Mutating a nanobody against a MoaD/ThiS family protein

The surface that this nanobody covered in its starting model was a patch of beta sheet, the loops beside it and a stretch near the C-terminus of the target, a MoaD/ThiS family protein from Anaerolineae. The structures and binding outcomes described here were all predicted computationally, and none was measured.

Target sequence: MKVTVQFGAPLSRIIGERKTALTLAEGATVTDALDALRDRYPDFDAGLQGKGLRQPLDQVVYALFLNARPIPWERAAETLLRNGDRLSLFLPVAGG

Starting nanobody: EVQLVESGGGLVQAGGSLRLSCVASGIPASLFLPAWYRQPPGNERDWVATIEDEGPESADSVKGRFTVSRDNAKNTLYLQMNSLEPEDTATYYCWDAFNNIWGQGTLVTVSS

The two are predicted to dock like this:
């Protein structure tokens, strides 16, 4: 099955893309998608922590969105994906 | 430079309606992925509603009462708020998810 992934700034700059596609096994979870992203992008985990920038960010908390709805990180392992799903990693924290 | 400017907030009695607007400038509509958040007094910002090409989504607490829409020709995001409750009192923010840019906020006060 195919899942679209979207990245917000500044993670998108570290990844080098705003969007990518994953091909995942049937029955894959959000955690499986995150693992696939870690395999594809070596800087993914550092990017989620706000590192890998000229001026690293502190206290960065990205949010997960599935089909435009936020989901808790703690539910990623139990959240099943379907073909055509959109997974997004955005930073909805006011600057400064 | 990208700017988001919210408007339409005010004081309204419970059961009333308001329509909020967010005008985006300095960015084409294709690169603007907008959402509404709100911050109740003394609380963190909470997601309210998002609209993507696949359609609108909203938080369960406002579903059926709030409707998000956009006008790409005007590069404007709207939030129609009906059946307002005192719990809806908050500063409402427009947010661009792709660029992580926030507007200044517009205050909505719902009196009982």
């Amino acid at each position: 099955m195919k899942v679209t992934v979207q990245f917000g700034a500044p993670l998108s700059r570290i990844i080098g893309e705003r969007k990518t596609a994953l091909t995942l096994a049937e029955g894959a979870t959000v955690t499986d998608a995150l693992d696939a992203l870690r395999d594809r992008y070596p800087d993914f985990d550092a990017g989620l922590q706000g590192k890998g920038l000229r001026q690293p960010l502190d206290q960065v908390v990205y949010a997960l969105f599935l089909n435009a709805r936020p989901i808790p990180w703690e539910r990623a392992a139990e959240t099943l994906l379907r073909n055509g799903d959109r997974l997004s990693l955005f930073l909805p924290v006011a600057g400064g | 430079e990208v700017q988001l400017v919210e408007s339409g907030g005010g004081l309204v009695q419970a059961g009333g309606s308001l329509r909020l607007s967010c005008v985006a400038s300095g960015i084409p509509a294709s690169l603007f992925l907008p959402a509404w958040y709100r911050q109740p007094p003394g609380n963190e910002r909470d997601w309210v509603a998002t609209i993507e090409d696949e359609g609108p989504e909203s938080a369960d607490s406002v579903k059926g009462r709030f409707t998000v829409s956009r006008d790409n020709a005007k590069n404007t995001l709207y939030l129609q708020m009906n059946s307002l409750e005192p719990e809806d009192t908050a500063t409402y923010y427009c947010w661009d998810a792709f660029n992580n840019i926030w507007g200044q906020g517009t205050l909505v006060t719902v009196s009982s």

Residues are numbered sequentially along each chain, not by an antibody scheme. At the start, the nanobody's Leu33, Trp95, Ala97 and Phe98 gathered around the target's Phe90, while its Asn100 and Trp102 lay along the target's Leu91 to Ala94. Acidic residues in and near CDR2 faced the target's Arg69 and Arg86. Each round mutated the running best, initially this starting design, and was judged against it.

Round 1 tested E54R in CDR2, and predicted binding was essentially unchanged. Glu54 had formed a salt bridge with the target's Arg86. In a different binding pose, the new arginine paired with the target's Asp85 but also rested against its like-charged Arg82. One charge pair seemed to have been traded for another, and the starting design remained the running best.

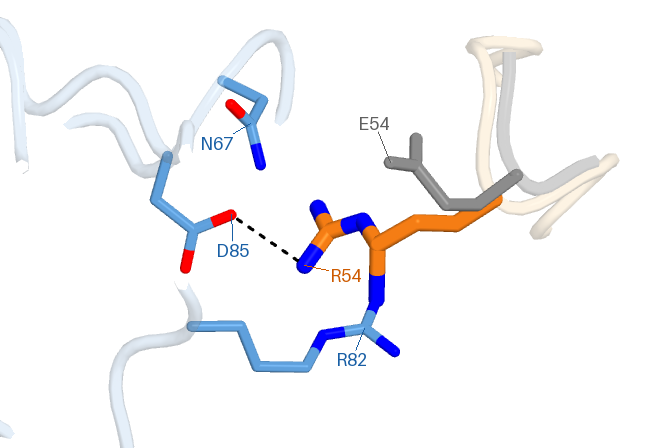
E54R near the target's Asn67, Arg82 and Asp85, with the old binder laid onto the new pose, the old side chain gray, the new one orange and target residues blue. Each close-up shows one of several predicted models, with close polar atoms joined by dashes; a bond that most other predictions lack is treated as absent in the text.

Round 2 combined L31A in CDR1 with N99Y and N100R in CDR3, which greatly reduced predicted binding. Leu31 and Asn99 had only grazed the target's Arg18, whereas Asn100 had hydrogen-bonded to the backbone of the target's Leu91. Losing that bond may have mattered, but the variant could not be placed reliably and no mutation could be singled out. The set was dropped.

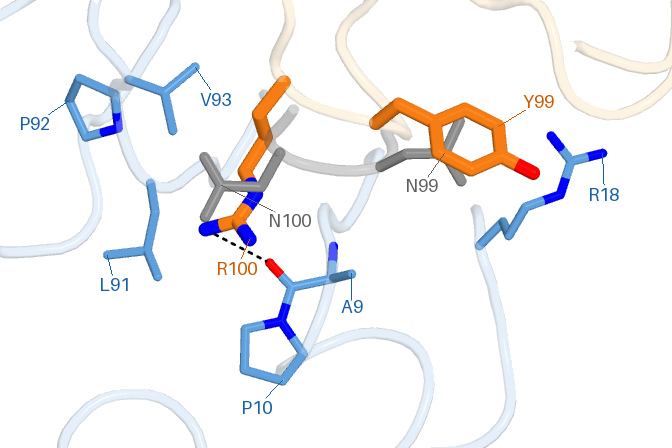
N100R and N99Y with the target's Ala9, Pro10, Arg18 and Leu91 to Val93.

In round 3, T50S and S58D in CDR2, together with F98L in CDR3, were predicted to weaken binding sharply. Thr50 had rested on the target's Ala68, Ser58 had made a backbone hydrogen bond to its Arg69, and Phe98 had lain against its Gln6 and Phe90. Serine and leucine offer less packing surface than the residues they replaced, a possible explanation, though no dependable model of the complex emerged.

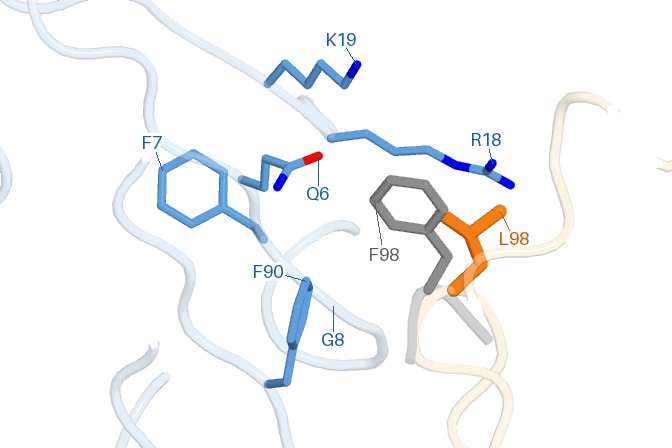
F98L near the target's Gln6, Arg18, Lys19 and Phe90, with the variant laid onto the earlier design's pose.

Round 4 introduced L31D, E52D and E57D, and predicted binding was reduced. Leu31 had been peripheral, but Glu52 and Glu57 had formed salt bridges with the target's Arg86 and Arg69, respectively. Aspartate keeps the charge on a shorter side chain, so reach may have been the problem. The new contacts were too uncertain to check this.

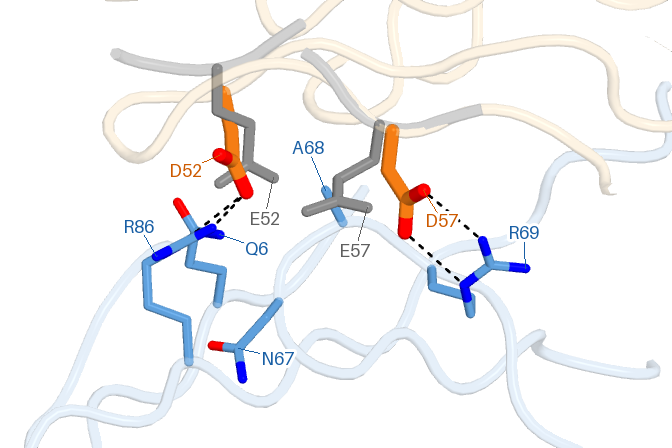
E57D and E52D with the target's Gln6, Ala68, Arg69 and Arg86.

The mutations of round 5, E57I, S58Y and N99Q, were predicted to weaken binding. Isoleucine could not reproduce Glu57's salt bridge with the target's Arg69, although tyrosine could in principle keep Ser58's backbone bond, and Asn99 had had little contact to lose. With no trustworthy pose, the cause stayed unclear, and the starting design stood.

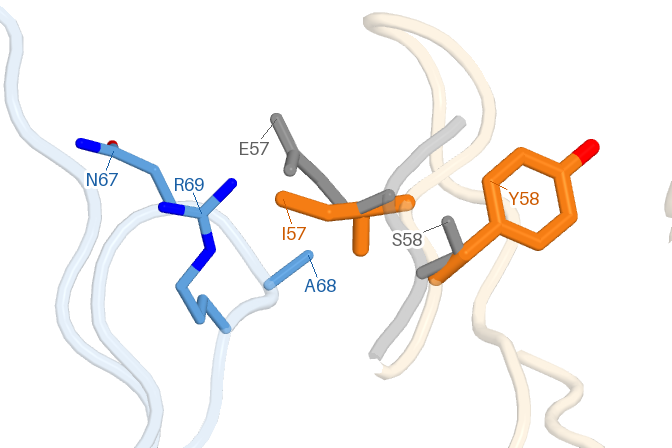
E57I and S58Y beside the target's Asn67, Ala68 and Arg69.

Round 6 brought together L31D, S58Y and N99D, and predicted binding improved. Where Leu31 and Asn99 had merely brushed the target's Arg18, both aspartates formed salt bridges with it. Tyr58 kept the backbone bond to the target's Arg69. Elsewhere, the nanobody's Arg45 reached the target's Ala94 and its Glu52 hydrogen-bonded to the target's Gln6, while its Trp95 lost touch with the target's Leu91.

Supplying negative charge to an underused arginine was a plausible source of the gain, although no mutation was isolated. L31D and S58Y had each appeared in a losing set, a reminder that a combination's result says little about any one member. All three were carried forward.

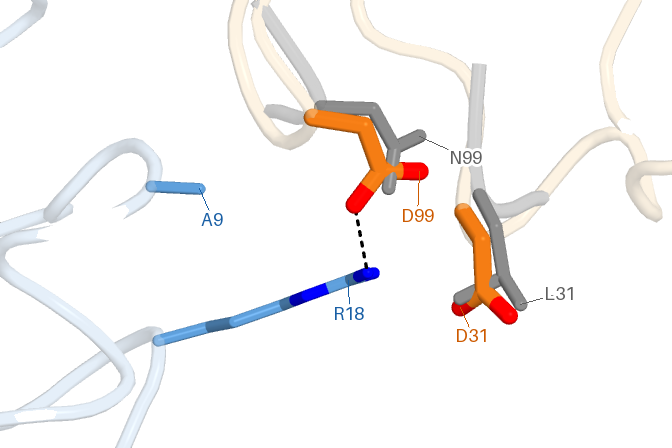
N99D and L31D with the target's Ala9 and Arg18.

Round 7 made the single mutation F98Q, and predicted binding fell steeply. Phe98 had contacted the target's Gln6, Arg18 and Phe90, and its backbone had bonded to that of the target's Ala9. The variant gave no reliable pose. Glutamine could still offer the backbone groups, so the missing aromatic ring was the likelier cause.

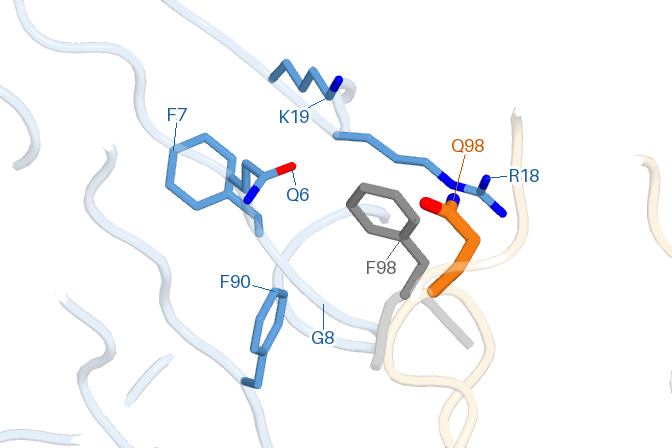
F98Q near the target's Gln6, Arg18, Lys19 and Phe90, with the variant laid onto the earlier design's pose.

In round 8, N100F was predicted to weaken binding severely. Asn100 had both touched the target's Leu91 and hydrogen-bonded to its backbone. A phenylalanine side chain cannot make that bond and needs more room, either of which might explain why the model found no convincing placement.

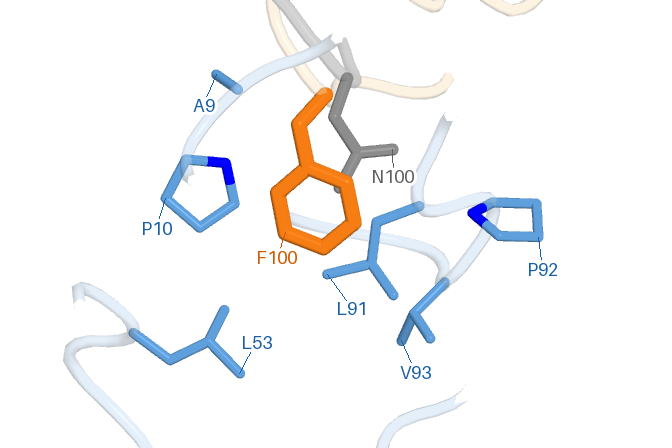
N100F with the target's Ala9, Pro10, Leu53 and Leu91 to Val93.

Round 9 tried N100L, and predicted binding was also greatly reduced, again without a settled pose. Leucine is close to asparagine in size, so this result pointed to the lost polar amide more than to bulk. A site lined with hydrophobic target residues can still need a polar partner for its exposed backbone. Asn100 stayed.

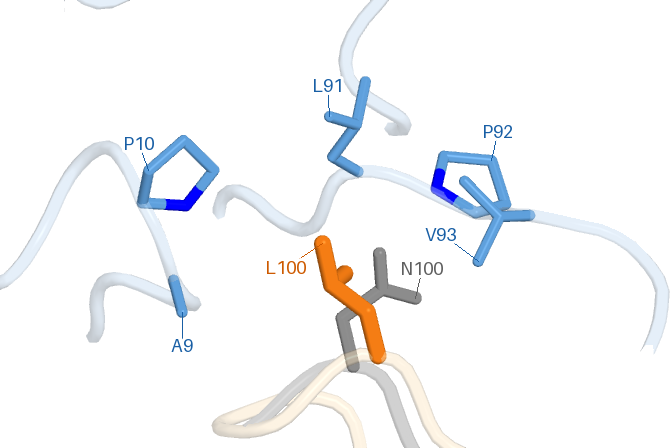
N100L with the target's Ala9, Pro10 and Leu91 to Val93.

Round 10 combined E52D, G55E and A97G, which were predicted to weaken binding. Glu52 had engaged the target's Gln6, Ala68 and Arg86, Ala97 had rested on the target's Phe90, and Gly55 had had no consistent partner. The variant's placement was uncertain. Shortened Glu52 was a suspect, since round 4 had shared that mutation, but neither round isolated it.

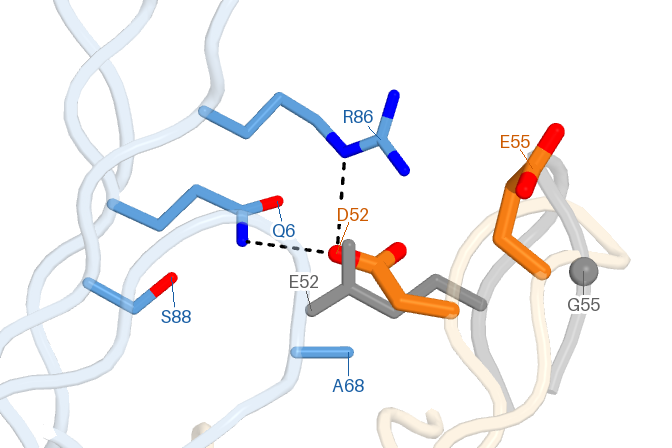
E52D and G55E with the target's Gln6, Ala68, Arg86 and Ser88.

With D31Q, L33T and D99R in round 11, predicted binding dropped sharply. Both aspartates paired with the target's Arg18 were gone, one replaced by a positive charge, and a smaller, more polar threonine replaced the leucine against the target's Phe90. Any of these could have hurt, and no usable pose was available to separate them.

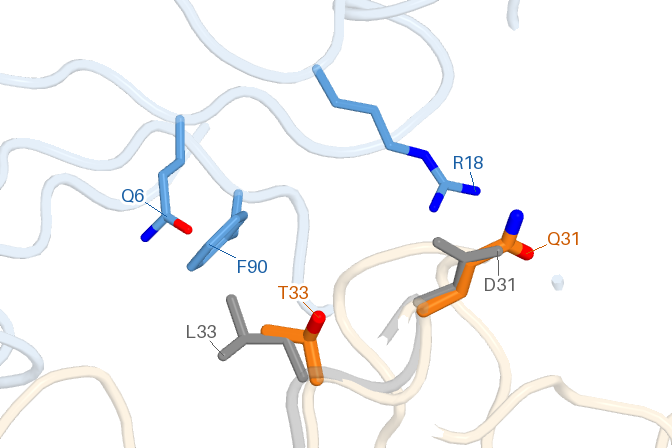
L33T and D31Q near the target's Gln6, Arg18 and Phe90, with the variant laid onto the earlier design's pose.

Round 12 tested D31P, E57R and N100R, and predicted binding was greatly reduced. The set removed Asp31's salt bridge with the target's Arg18, put a positive charge where Glu57 had touched the target's Arg69, and replaced the amide bonded to the target's Leu91. These were plausible liabilities, though the modelled complex was too doubtful to confirm them.

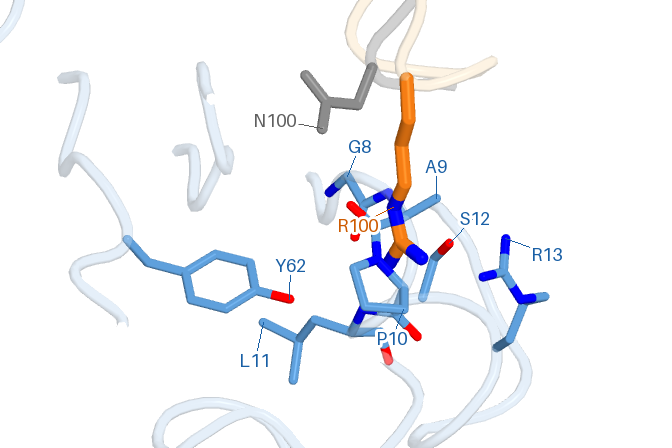
N100R near the target's Gly8 to Arg13 and Tyr62, with the variant laid onto the earlier design's pose.

In round 13, E52G alone was predicted to weaken binding substantially, a large loss from one side chain. Glu52 had hydrogen-bonded to the target's Gln6, lain against its Ala68 and paired with its Arg86. Glycine could do none of this, which probably explained the lack of a stable predicted placement. The round 6 design remained the running best.

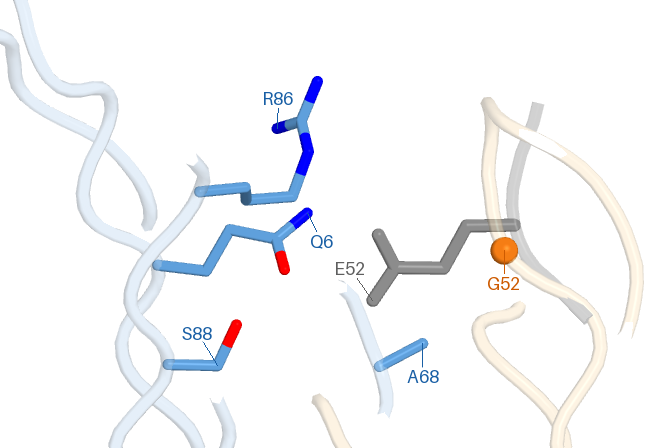
E52G with the target's Gln6, Ala68, Arg86 and Ser88.

Round 14 tried E57A, which was predicted to strengthen binding. In the running best, Glu57 had touched the target's Ala68 and Arg69 without its original salt bridge, and alanine preserved that packing. The nanobody's Asn100 gained a hydrogen bond to the backbone of the target's Val93, while its Tyr37 lost contact with the target's Pro92. A small neutral residue may have fitted more easily than an unpaired charge. Ala57 was kept.

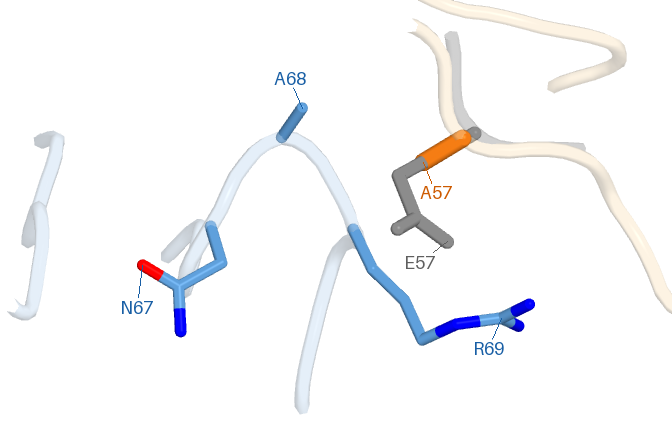
E57A beside the target's Asn67, Ala68 and Arg69.

Round 15 made A97F, and predicted binding was much reduced. Ala97 had sat directly against the target's Phe90, so a large ring probably had no room there, however attractive an aromatic pairing might seem. The variant could not be positioned with confidence and was discarded.

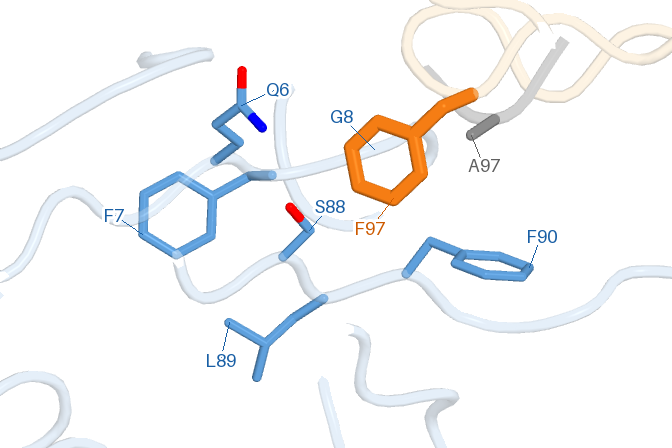
A97F with the target's Gln6 to Gly8 and Ser88 to Phe90.

In round 16, E52D on its own was predicted to weaken binding. Aspartate kept the salt bridge with the target's Arg86 but lost glutamate's contacts with the target's Gln6 and Ala68. The nanobody's Glu54 also lost its bridge to that arginine. Position 52 apparently needed length as well as charge, consistent with rounds 4, 10 and 13, so glutamate stayed.

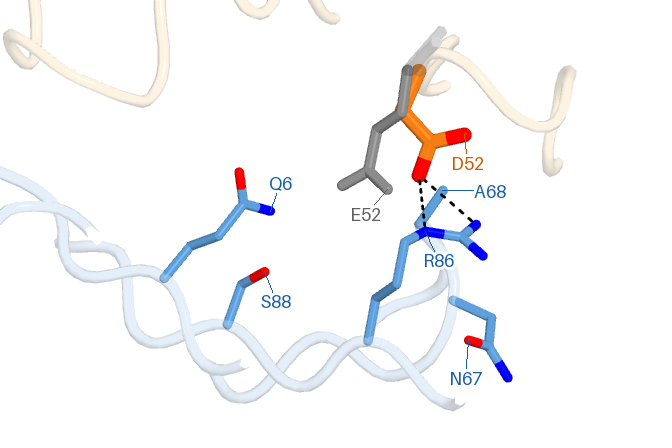
E52D with the target's Gln6, Asn67, Ala68, Arg86 and Ser88.

Round 17 combined L33F, E54R and A97G, and predicted binding improved. Phe33 kept leucine's contact with the target's Phe90 and extended to its Phe65, while Gly97 only skimmed the target's Gly8 and Phe90. Arg54 exchanged the salt bridge with the target's Arg86 for a hydrogen bond to the backbone of its Gly84.

The target's Lys19 gained a backbone hydrogen bond from the nanobody's Ser30 and a salt bridge with its Asp31. The nanobody's Glu52 picked up the target's Asn67 but released its Gln6, and the target's Arg69 lost the nanobody's Trp47 and Asp60. Glycine may have made room for the new ring, but the credit belonged to the set, which became the running best.

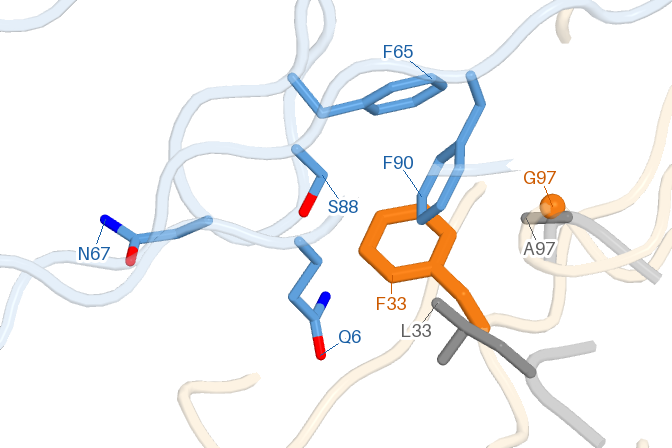
L33F and A97G with the target's Gln6, Phe65, Asn67, Ser88 and Phe90.

Round 18 tested P56T in CDR2, which was predicted to strengthen binding. Proline and threonine alike made only marginal contact with the target's Ala68, so the contacts did not explain the gain. Removing proline's backbone constraint might have helped the loop settle. Thr56 was carried forward.

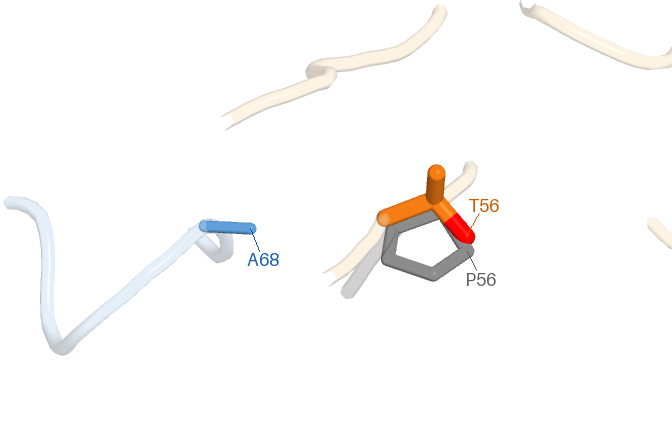
P56T beside the target's Ala68.

Round 19 introduced D31E, G97A and N100S, and predicted binding was greatly reduced. Glu31 kept the salt bridge to the target's Arg18 but lost aspartate's packing there and its bridge to the target's Lys19. Ser100 bonded to the backbone of the target's Leu91 but, unlike asparagine, not to Val93. Ala97 regained contact with the target's Phe90, and the nanobody's Trp102 touched the target's Ala94. The lost polar contacts probably outweighed these additions, and the set was rejected.

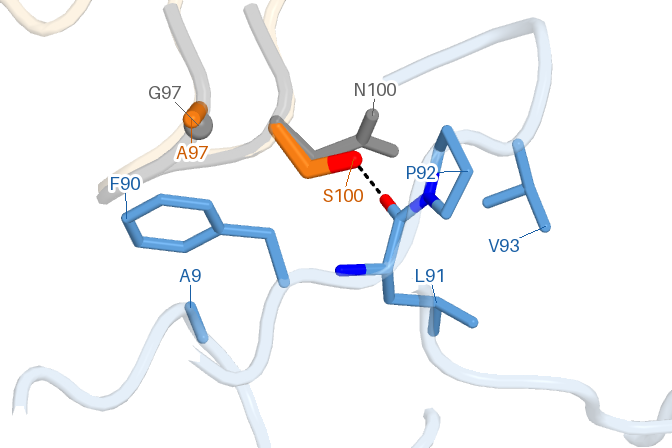
N100S and G97A with the target's Ala9 and Phe90 to Val93.

The overall best was the round 18 design, carrying L31D, L33F, E54R, P56T, E57A, S58Y, A97G and N99D. Its interface was modelled with confidence, and its predicted binding was greatly improved over the start.

Final nanobody: EVQLVESGGGLVQAGGSLRLSCVASGIPASDFFPAWYRQPPGNERDWVATIEDRGTAYADSVKGRFTVSRDNAKNTLYLQMNSLEPEDTATYYCWDGFDNIWGQGTLVTVSS

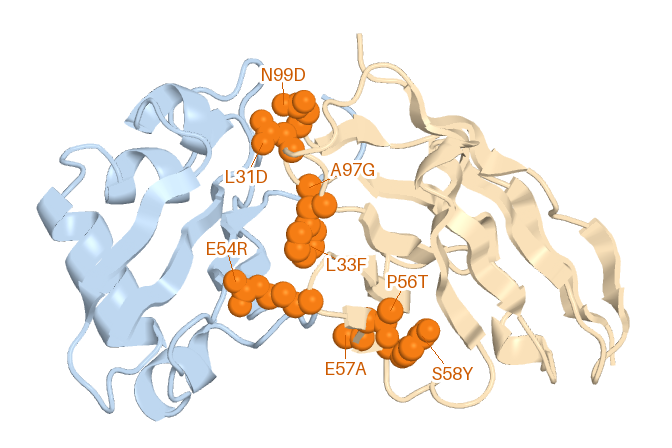
The whole final complex, with the target pale blue, the binder pale orange and the side chains that differ from the start as orange spheres.

For this target, the predictions favored aromatic cover over its Phe65 and Phe90, supplied by the nanobody's Phe33, Trp95 and Phe98, with a very small residue at position 97. Along the target's Leu91 to Val93, they favored backbone hydrogen bonds from the nanobody's Asn100 and Trp102. The target's Arg18 and Lys19 suited aspartates at nanobody positions 31 and 99, although that evidence came from combined mutations. Its Arg86 suited a full-length glutamate at nanobody position 52, while beside its Ala68 and Arg69, alanine at 57 and threonine at 56 were preferred.

The changes the predictions disfavored were replacing the nanobody's Phe98 ring with a polar side chain, putting a hydrophobic residue at 100, shortening Glu52 and adding bulk at 97. Sets that removed the acids facing the target's Arg18 also fared poorly.